Researcher: The target is the chaperone protein Skp from Wohlfahrtiimonas.

Target sequence: MLKAILLISCNLAFNAATAQSLKVGVVDMPRLVEEYSQIKGVQKSLQDEFAQKDEMLRNLSLEMKNSQDSIVTSALDDSERKENERSLLNLEREYARLASEFRQDYNLRRNEELYKMHKEITDTILEYAEDNQYDLIMESGMIFSADRLQVTDSILNKLREKLEK

Starting minibinder: MSAFAASAPVPSPNGDLPLWLAAYNAAMDLEEDPDSEEVKEKARKAIEKLRKTGNPDDVEYGDQLEEFLNS

Structure prediction before any mutation:
Amino acid sequence: MLKAILLISCNLAFNAATAQSLKVGVVDMPRLVEEYSQIKGVQKSLQDEFAQKDEMLRNLSLEMKNSQDSIVTSALDDSERKENERSLLNLEREYARLASEFRQDYNLRRNEELYKMHKEITDTILEYAEDNQYDLIMESGMIFSADRLQVTDSILNKLREKLEK
Amino acid sequence: MSAFAASAPVPSPNGDLPLWLAAYNAAMDLEEDPDSEEVKEKARKAIEKLRKTGNPDDVEYGDQLEEFLNS
């Protein structure tokens, strides 16, 4: 009787030990992208990259304002006024073109930086999963996850460490 | 890219260009992460600054961004 109870208990423990449990993690990808972007200073970096185009727009805007003020305040004859008005129209067209190019180029560069950050985050998640023997890390598709599954802060800390090197 | 940021007005020559850029960045961040309170607060600050200029183009962009924030 005692040997049979021990054998049953051992089989139950052995079966529980062979019942594979999954190590699952959950990440908040939107939060990772936002916070990693802030740490990298992506907005500041893009603003610096576009500083020359920004200066061109500001200088052109100033030139347009000065031209407009000259038309309004000067004692110009009709020929001088029409010439200045034509010049102002050309400045307005140039500004509109450059402002549209600025917006378009900024969008393209921001999207490129987002794709690069997403890859860096994904690679870091894969490293973290390998190092900590995770079977699955999910970013979406759950109605509920227990807080102990959340590894977002761990991933963010690993990303910070990579930037400090 | 979502429709809001892609269809936002270009920087106005009469407007405040640094404030326009900050608002544009906030709009793009809001499109990518609309439920983040940090991103929403960034947008609210950008809207407030645009409206304080009193410039019609800046105020209009601030109003458009607020409509998007509350959508």

Modeller: All structures and effects on binding here are computed predictions, with nothing measured in an assay.

Researcher: The first candidate is Leu19→Ala, in the binder's second helix. How does it do?

Modeller: Predicted affinity rises, so it becomes the template for further mutations. Neither leucine nor alanine makes a lasting contact with the target here, but the binder's Pro11 and Leu17 now reach target Phe102. The smaller side chain may let the helix and the loop before it settle against that ring.

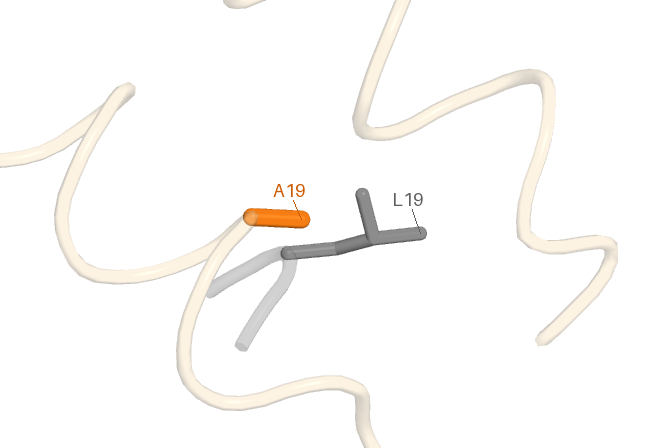
Leu19→Ala, with the old side chain gray and the new one orange; target residues, blue in these close-ups, are too distant to appear here. These views use one predicted model apiece and draw its polar contacts as dashes; the text counts only contacts that most of the models share.

Researcher: What about Asp33→Asn + Glu38→Ser, in the loop after the second helix and in the third helix?

Modeller: This scores above the template, and both mutations are kept. Residue 33 rests against target Pro30 before and after. Glu38 sits near the target's Glu35, a like charge, whereas Ser38 just grazes target Pro30 and Arg31. Removing negative charge near an acidic patch plausibly eases repulsion, though the credit cannot be divided between the mutations.

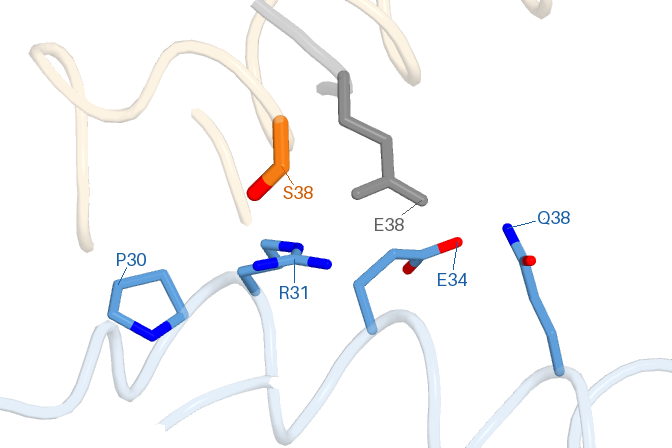
Glu38→Ser, with target Pro30, Arg31, Glu34 and Gln38.

Researcher: And Leu17→Glu, near the start of the second helix?

Modeller: It is predicted to bind far more weakly, with no reliable placement on the target. In the template, Leu17 lies against target Asp54 and Phe102. Glutamate would bring a negative charge next to the aspartate and offer the aromatic ring a poorer nonpolar partner, and either could explain the loss.

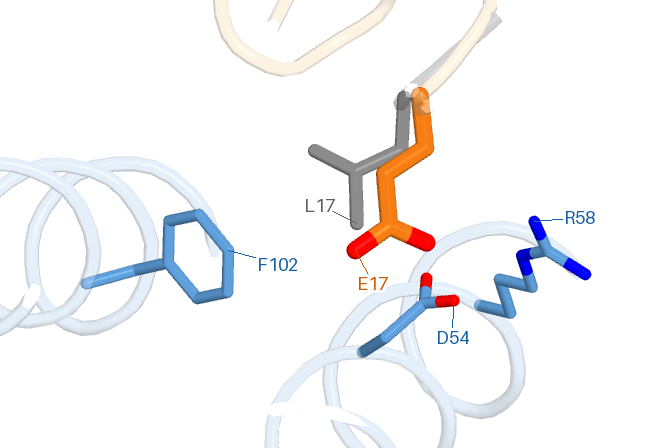
Leu17→Glu overlaid on the template's pose, with target Asp54, Arg58 and Phe102.

Researcher: How does Met1→Thr + Ala22→Tyr fare, at the N-terminus and in the second helix?

Modeller: Predicted affinity falls sharply, and the binder's position becomes uncertain. Met1 has no stable target contact in the template, while Ala22 only brushes target Gln43. A tyrosine ring may be too bulky for that spot, but the pairing leaves the cause open.

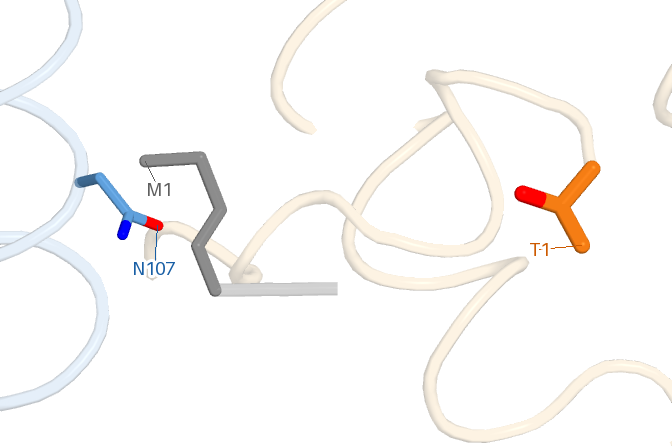
Met1→Thr overlaid on the template's pose, with target Asn107.

Researcher: What happens with Asn25→Phe + Lys42→Asn, in the second and third helices?

Modeller: The candidate scores far below the template and has no dependable binding arrangement. The binder's Asn25 lies against target Tyr106 and hydrogen-bonds to it and to Arg110, while Lys42 forms a salt bridge with target Glu34. A phenylalanine side chain cannot make those hydrogen bonds, and asparagine lacks lysine's charge, so either loss could matter.

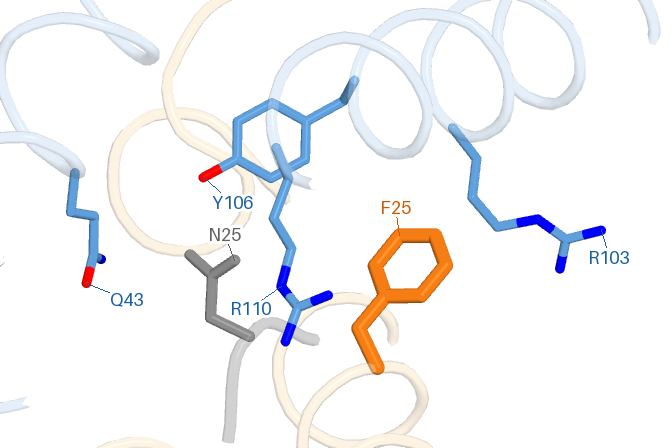
Asn25→Phe overlaid on the template's pose, with target Gln43, Arg103, Tyr106 and Arg110.

Researcher: Take Met1→Ile + Leu21→Pro, the latter within the second helix.

Modeller: Predicted affinity is much lower, and no trustworthy complex emerges. Met1 has no persistent contact to lose, but Leu21 nestles among target Gln47, Phe102 and Tyr106. Proline would cover less of that surface and lacks the amide hydrogen that helical hydrogen bonding needs. That makes it the likelier cause, although it is not tested alone.

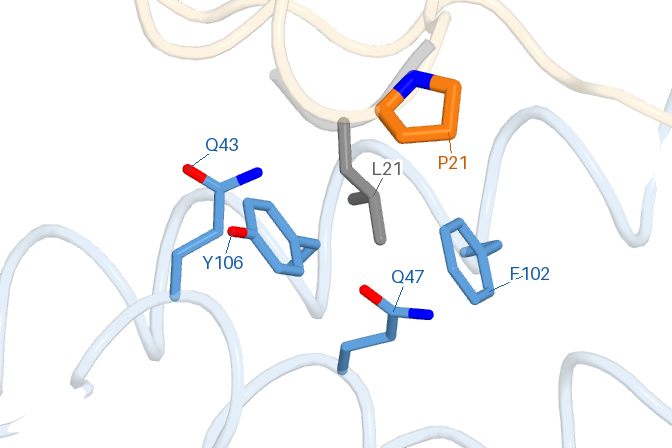
Leu21→Pro overlaid on the template's pose, with target Gln43, Gln47, Phe102 and Tyr106.

Researcher: What does Asn14→Gly do, in the loop leading into the second helix?

Modeller: The binder is predicted to bind more tightly, and this becomes the template. Asn14 holds no regular contact, whereas the backbone of Gly14 hydrogen-bonds to target Ser61. The neighbouring Pro13 gives up its own backbone bond to that serine, so the bond moves along the loop. Glycine permits backbone angles that other residues resist, which may give a less strained fit.

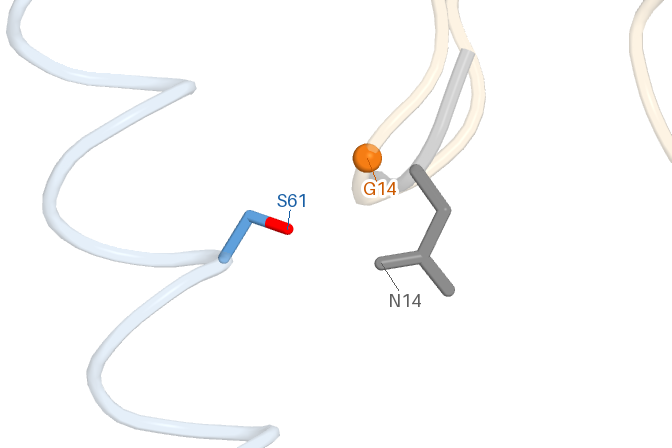
Asn14→Gly, with target Ser61.

Researcher: And Gly14→Glu at that same position?

Modeller: Predicted affinity falls. Glu14 only skims target Ser61, and the backbone hydrogen bond returns to the binder's Pro13. The binder's Val10 also loses touch with target Arg103, and a new salt bridge from binder Glu32 to target Arg110 does not make up the difference. Since asparagine and glutamate both trail glycine, this turn seems to prefer having no side chain.

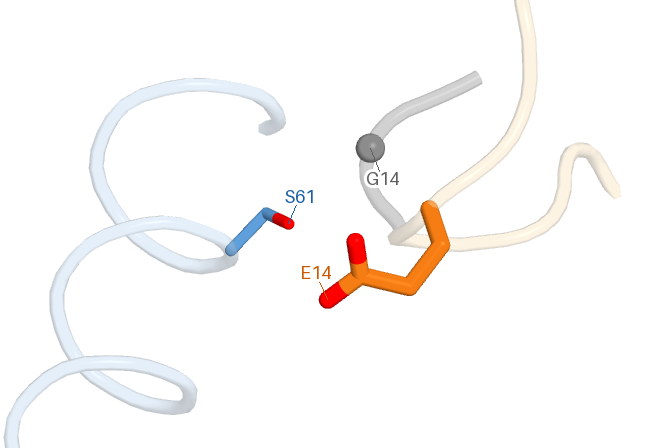
Gly14→Glu, with target Ser61.

Researcher: How about Ser12→Asn, in the same loop?

Modeller: It scores below the template. The backbone of Ser12 hydrogen-bonds to target Tyr95, while that of Asn12 bonds to Arg58 instead. The loop's contacts rearrange: binder Pro9, Val10 and Pro13 gain contact with target Arg103, Phe102 and Ser61, respectively. But Val10 leaves Ser100 and Arg103, and binder Ala8 loses its backbone bond to Arg103. The smaller serine appears to support a better path for the loop.

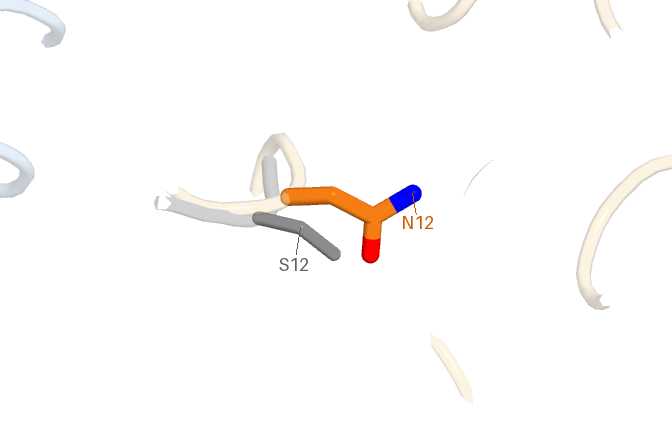
Ser12→Asn, with the template overlaid on the new pose and no target residue near enough to draw.

Researcher: What comes of Val10→Phe + Asp29→Ser, in that loop and late in the second helix?

Modeller: Predicted affinity drops steeply, and the binder cannot be placed with confidence. Val10 fits against target Ala99, Ser100 and Arg103, where phenylalanine may be too large. Asp29 forms a salt bridge with target Arg110, although it also lies near the like charge of Glu34. Serine would remove both the attraction and the repulsion. Neither mutation can be singled out.

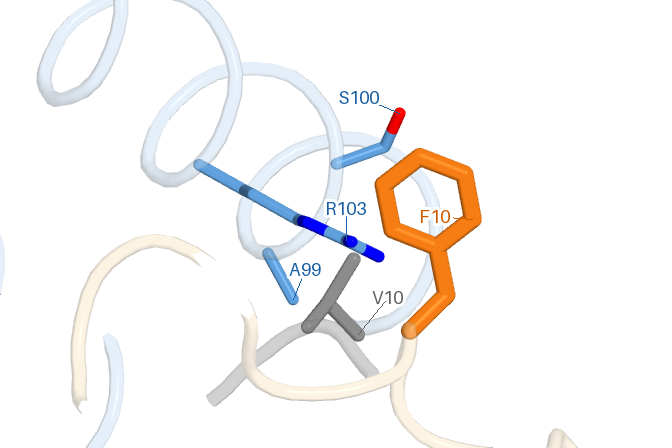
Val10→Phe, with target Ala99, Ser100 and Arg103.

Researcher: And Val10→Glu by itself?

Modeller: That is predicted to bind more weakly. Glu10 touches the same target residues as valine, Ala99, Ser100 and Arg103, so the contacts alone do not explain it. No salt bridge to the arginine appears, and partly burying a charge without such a partner may cost more than burying a compact nonpolar group.

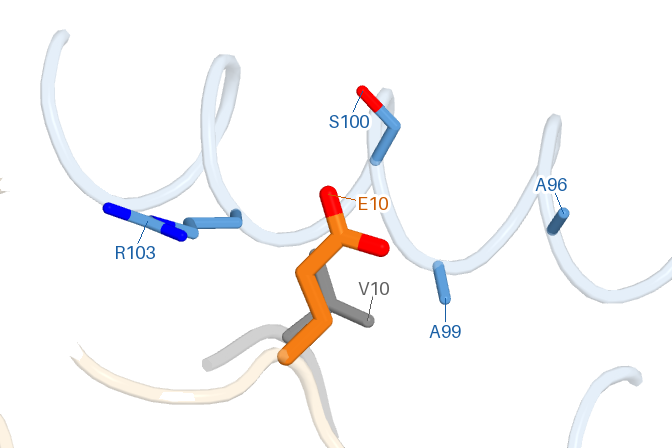
Val10→Glu, with target Ala96, Ala99, Ser100 and Arg103.

Researcher: Where does Leu21→Asn + Asn33→Val land?

Modeller: Far below the template, with no convincing docked structure. Asparagine would put a short polar side chain where Leu21 meets target Gln47, Phe102 and Tyr106, and valine would alter the loop's contact with target Pro30. Losing nonpolar cover for the aromatic rings is a reasonable explanation, but the mutation at 33 may contribute.

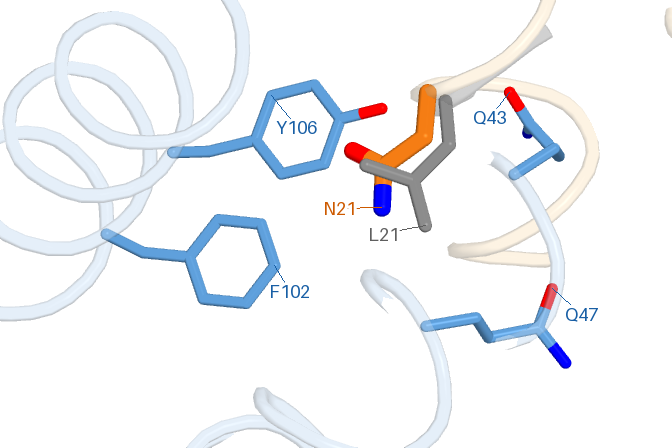
Leu21→Asn overlaid on the template's pose, with target Gln43, Gln47, Phe102 and Tyr106.

Researcher: What about Leu21→Met + Tyr24→Phe, a turn apart on the second helix?

Modeller: Predicted affinity is higher, and the pair goes into the template. Met21 keeps leucine's contacts with target Gln47, Phe102 and Tyr106 and also reaches Phe50. Phe24 keeps tyrosine's contacts with target Arg103, Tyr106 and Asn107 and adds Arg110. The binder's Trp20 now meets Tyr106 too. A longer, flexible nonpolar chain and a ring without its hydroxyl may fit this surface more closely, though their separate effects are unknown.

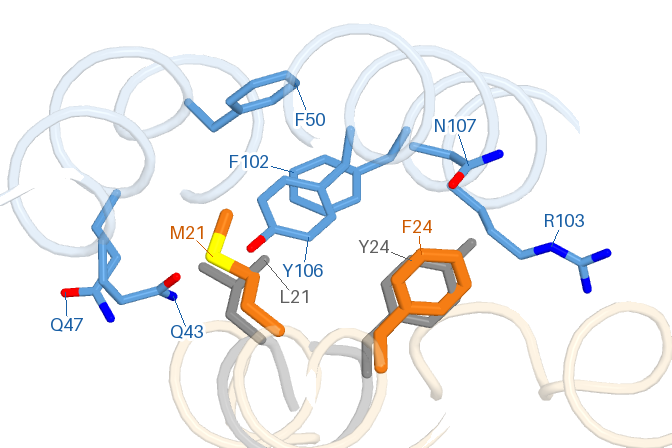
Leu21→Met + Tyr24→Phe, with target Gln43, Gln47, Phe50, Phe102, Arg103, Tyr106 and Asn107.

Researcher: How does Ala6→Arg + Ala22→Met compare, in the first and second helices?

Modeller: It is predicted to bind much more weakly, and it sits differently on the target. Ala6 makes a backbone hydrogen bond to target Arg103 and Ala22 lightly touches Gln43, but neither replacement holds a consistent contact. Arginine near Arg103 could be repelled, or methionine could crowd the helix face. Both candidates that enlarge residue 22 do poorly, yet each carries another mutation.

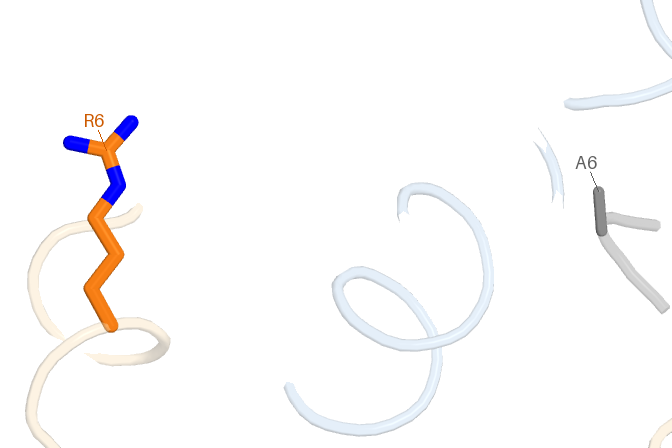
Ala6→Arg, with the template overlaid on the new pose and no target residue near enough to draw.

Researcher: And Leu17→Met + Lys42→His?

Modeller: Predicted affinity is far lower, and where the binder sits is unresolved. Methionine stays nonpolar but changes the shape presented to target Asp54 and Phe102. Histidine is shorter than lysine and mostly uncharged at neutral pH, so it would probably forfeit the salt bridge to target Glu34. Either could be responsible.

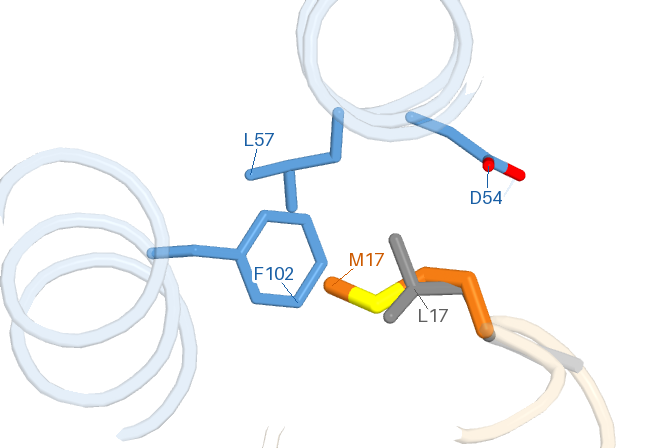
Leu17→Met overlaid on the template's pose, with target Asp54, Leu57 and Phe102.

Researcher: What is the result of Phe24→Ile?

Modeller: It scores far below the template. Phe24 spans target Arg103, Tyr106, Asn107 and Arg110, while Ile24 retains only Tyr106. The binder shifts, its Ala8 loses the backbone bond to Arg103, and its Val10 leaves target Ala99 and Ser100. Tyrosine and phenylalanine both cover this patch, which suggests that it needs a broad aromatic ring and that nonpolar character alone is insufficient.

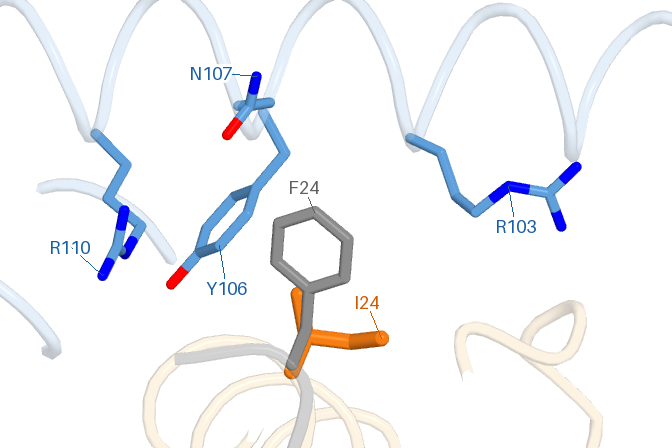
Phe24→Ile, with target Arg103, Tyr106, Asn107 and Arg110.

Researcher: Which design comes out best overall?

Modeller: The one carrying Asn14→Gly + Leu19→Ala + Leu21→Met + Tyr24→Phe + Asp33→Asn + Glu38→Ser. Its predicted affinity is far higher than the starting design's, and its interface is modelled with confidence.

Final sequence: MSAFAASAPVPSPGGDLPAWMAAFNAAMDLEENPDSESVKEKARKAIEKLRKTGNPDDVEYGDQLEEFLNS

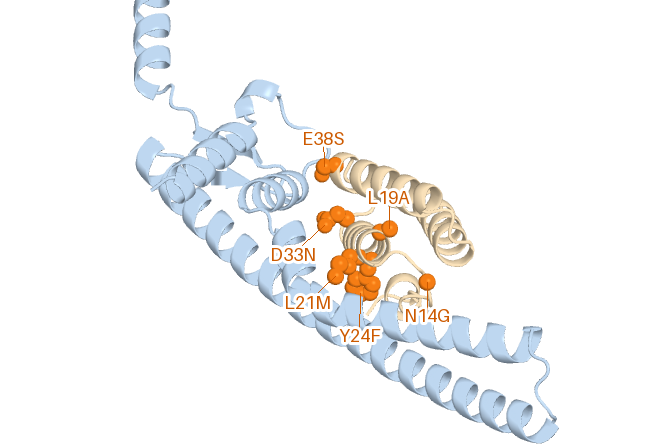
The final complex, with the target pale blue, the binder pale orange and the side chains that differ from the start as orange spheres.

Researcher: So what does this target want from a binder?

Modeller: The predictions favor a second helix that presents nonpolar side chains to target Phe50, Phe102 and Tyr106: leucine at 17, tryptophan at 20, methionine at 21 and an aromatic ring at 24, with a small alanine at 19, off the interface. In the preceding loop, they favor compact Val10, Ser12 and Gly14, in a stretch whose backbone hydrogen-bonds to target Arg103, Tyr95 and Ser61.

The best model also has polar links from binder Asn25 to target Gln43, Tyr106 and Arg110, from Asp29 to Arg110, and from Lys42 to Glu34, though none is tested alone. Neutral residues at 33 and 38 are favored as a pair.

The clearest things to avoid are glutamate at binder positions 10, 14 or 17, asparagine at 12 and isoleucine at 24. On the weaker evidence of paired mutations, the predictions also disfavor proline or asparagine at 21, bulk at 10 or 22, and giving up the positive charge at 42.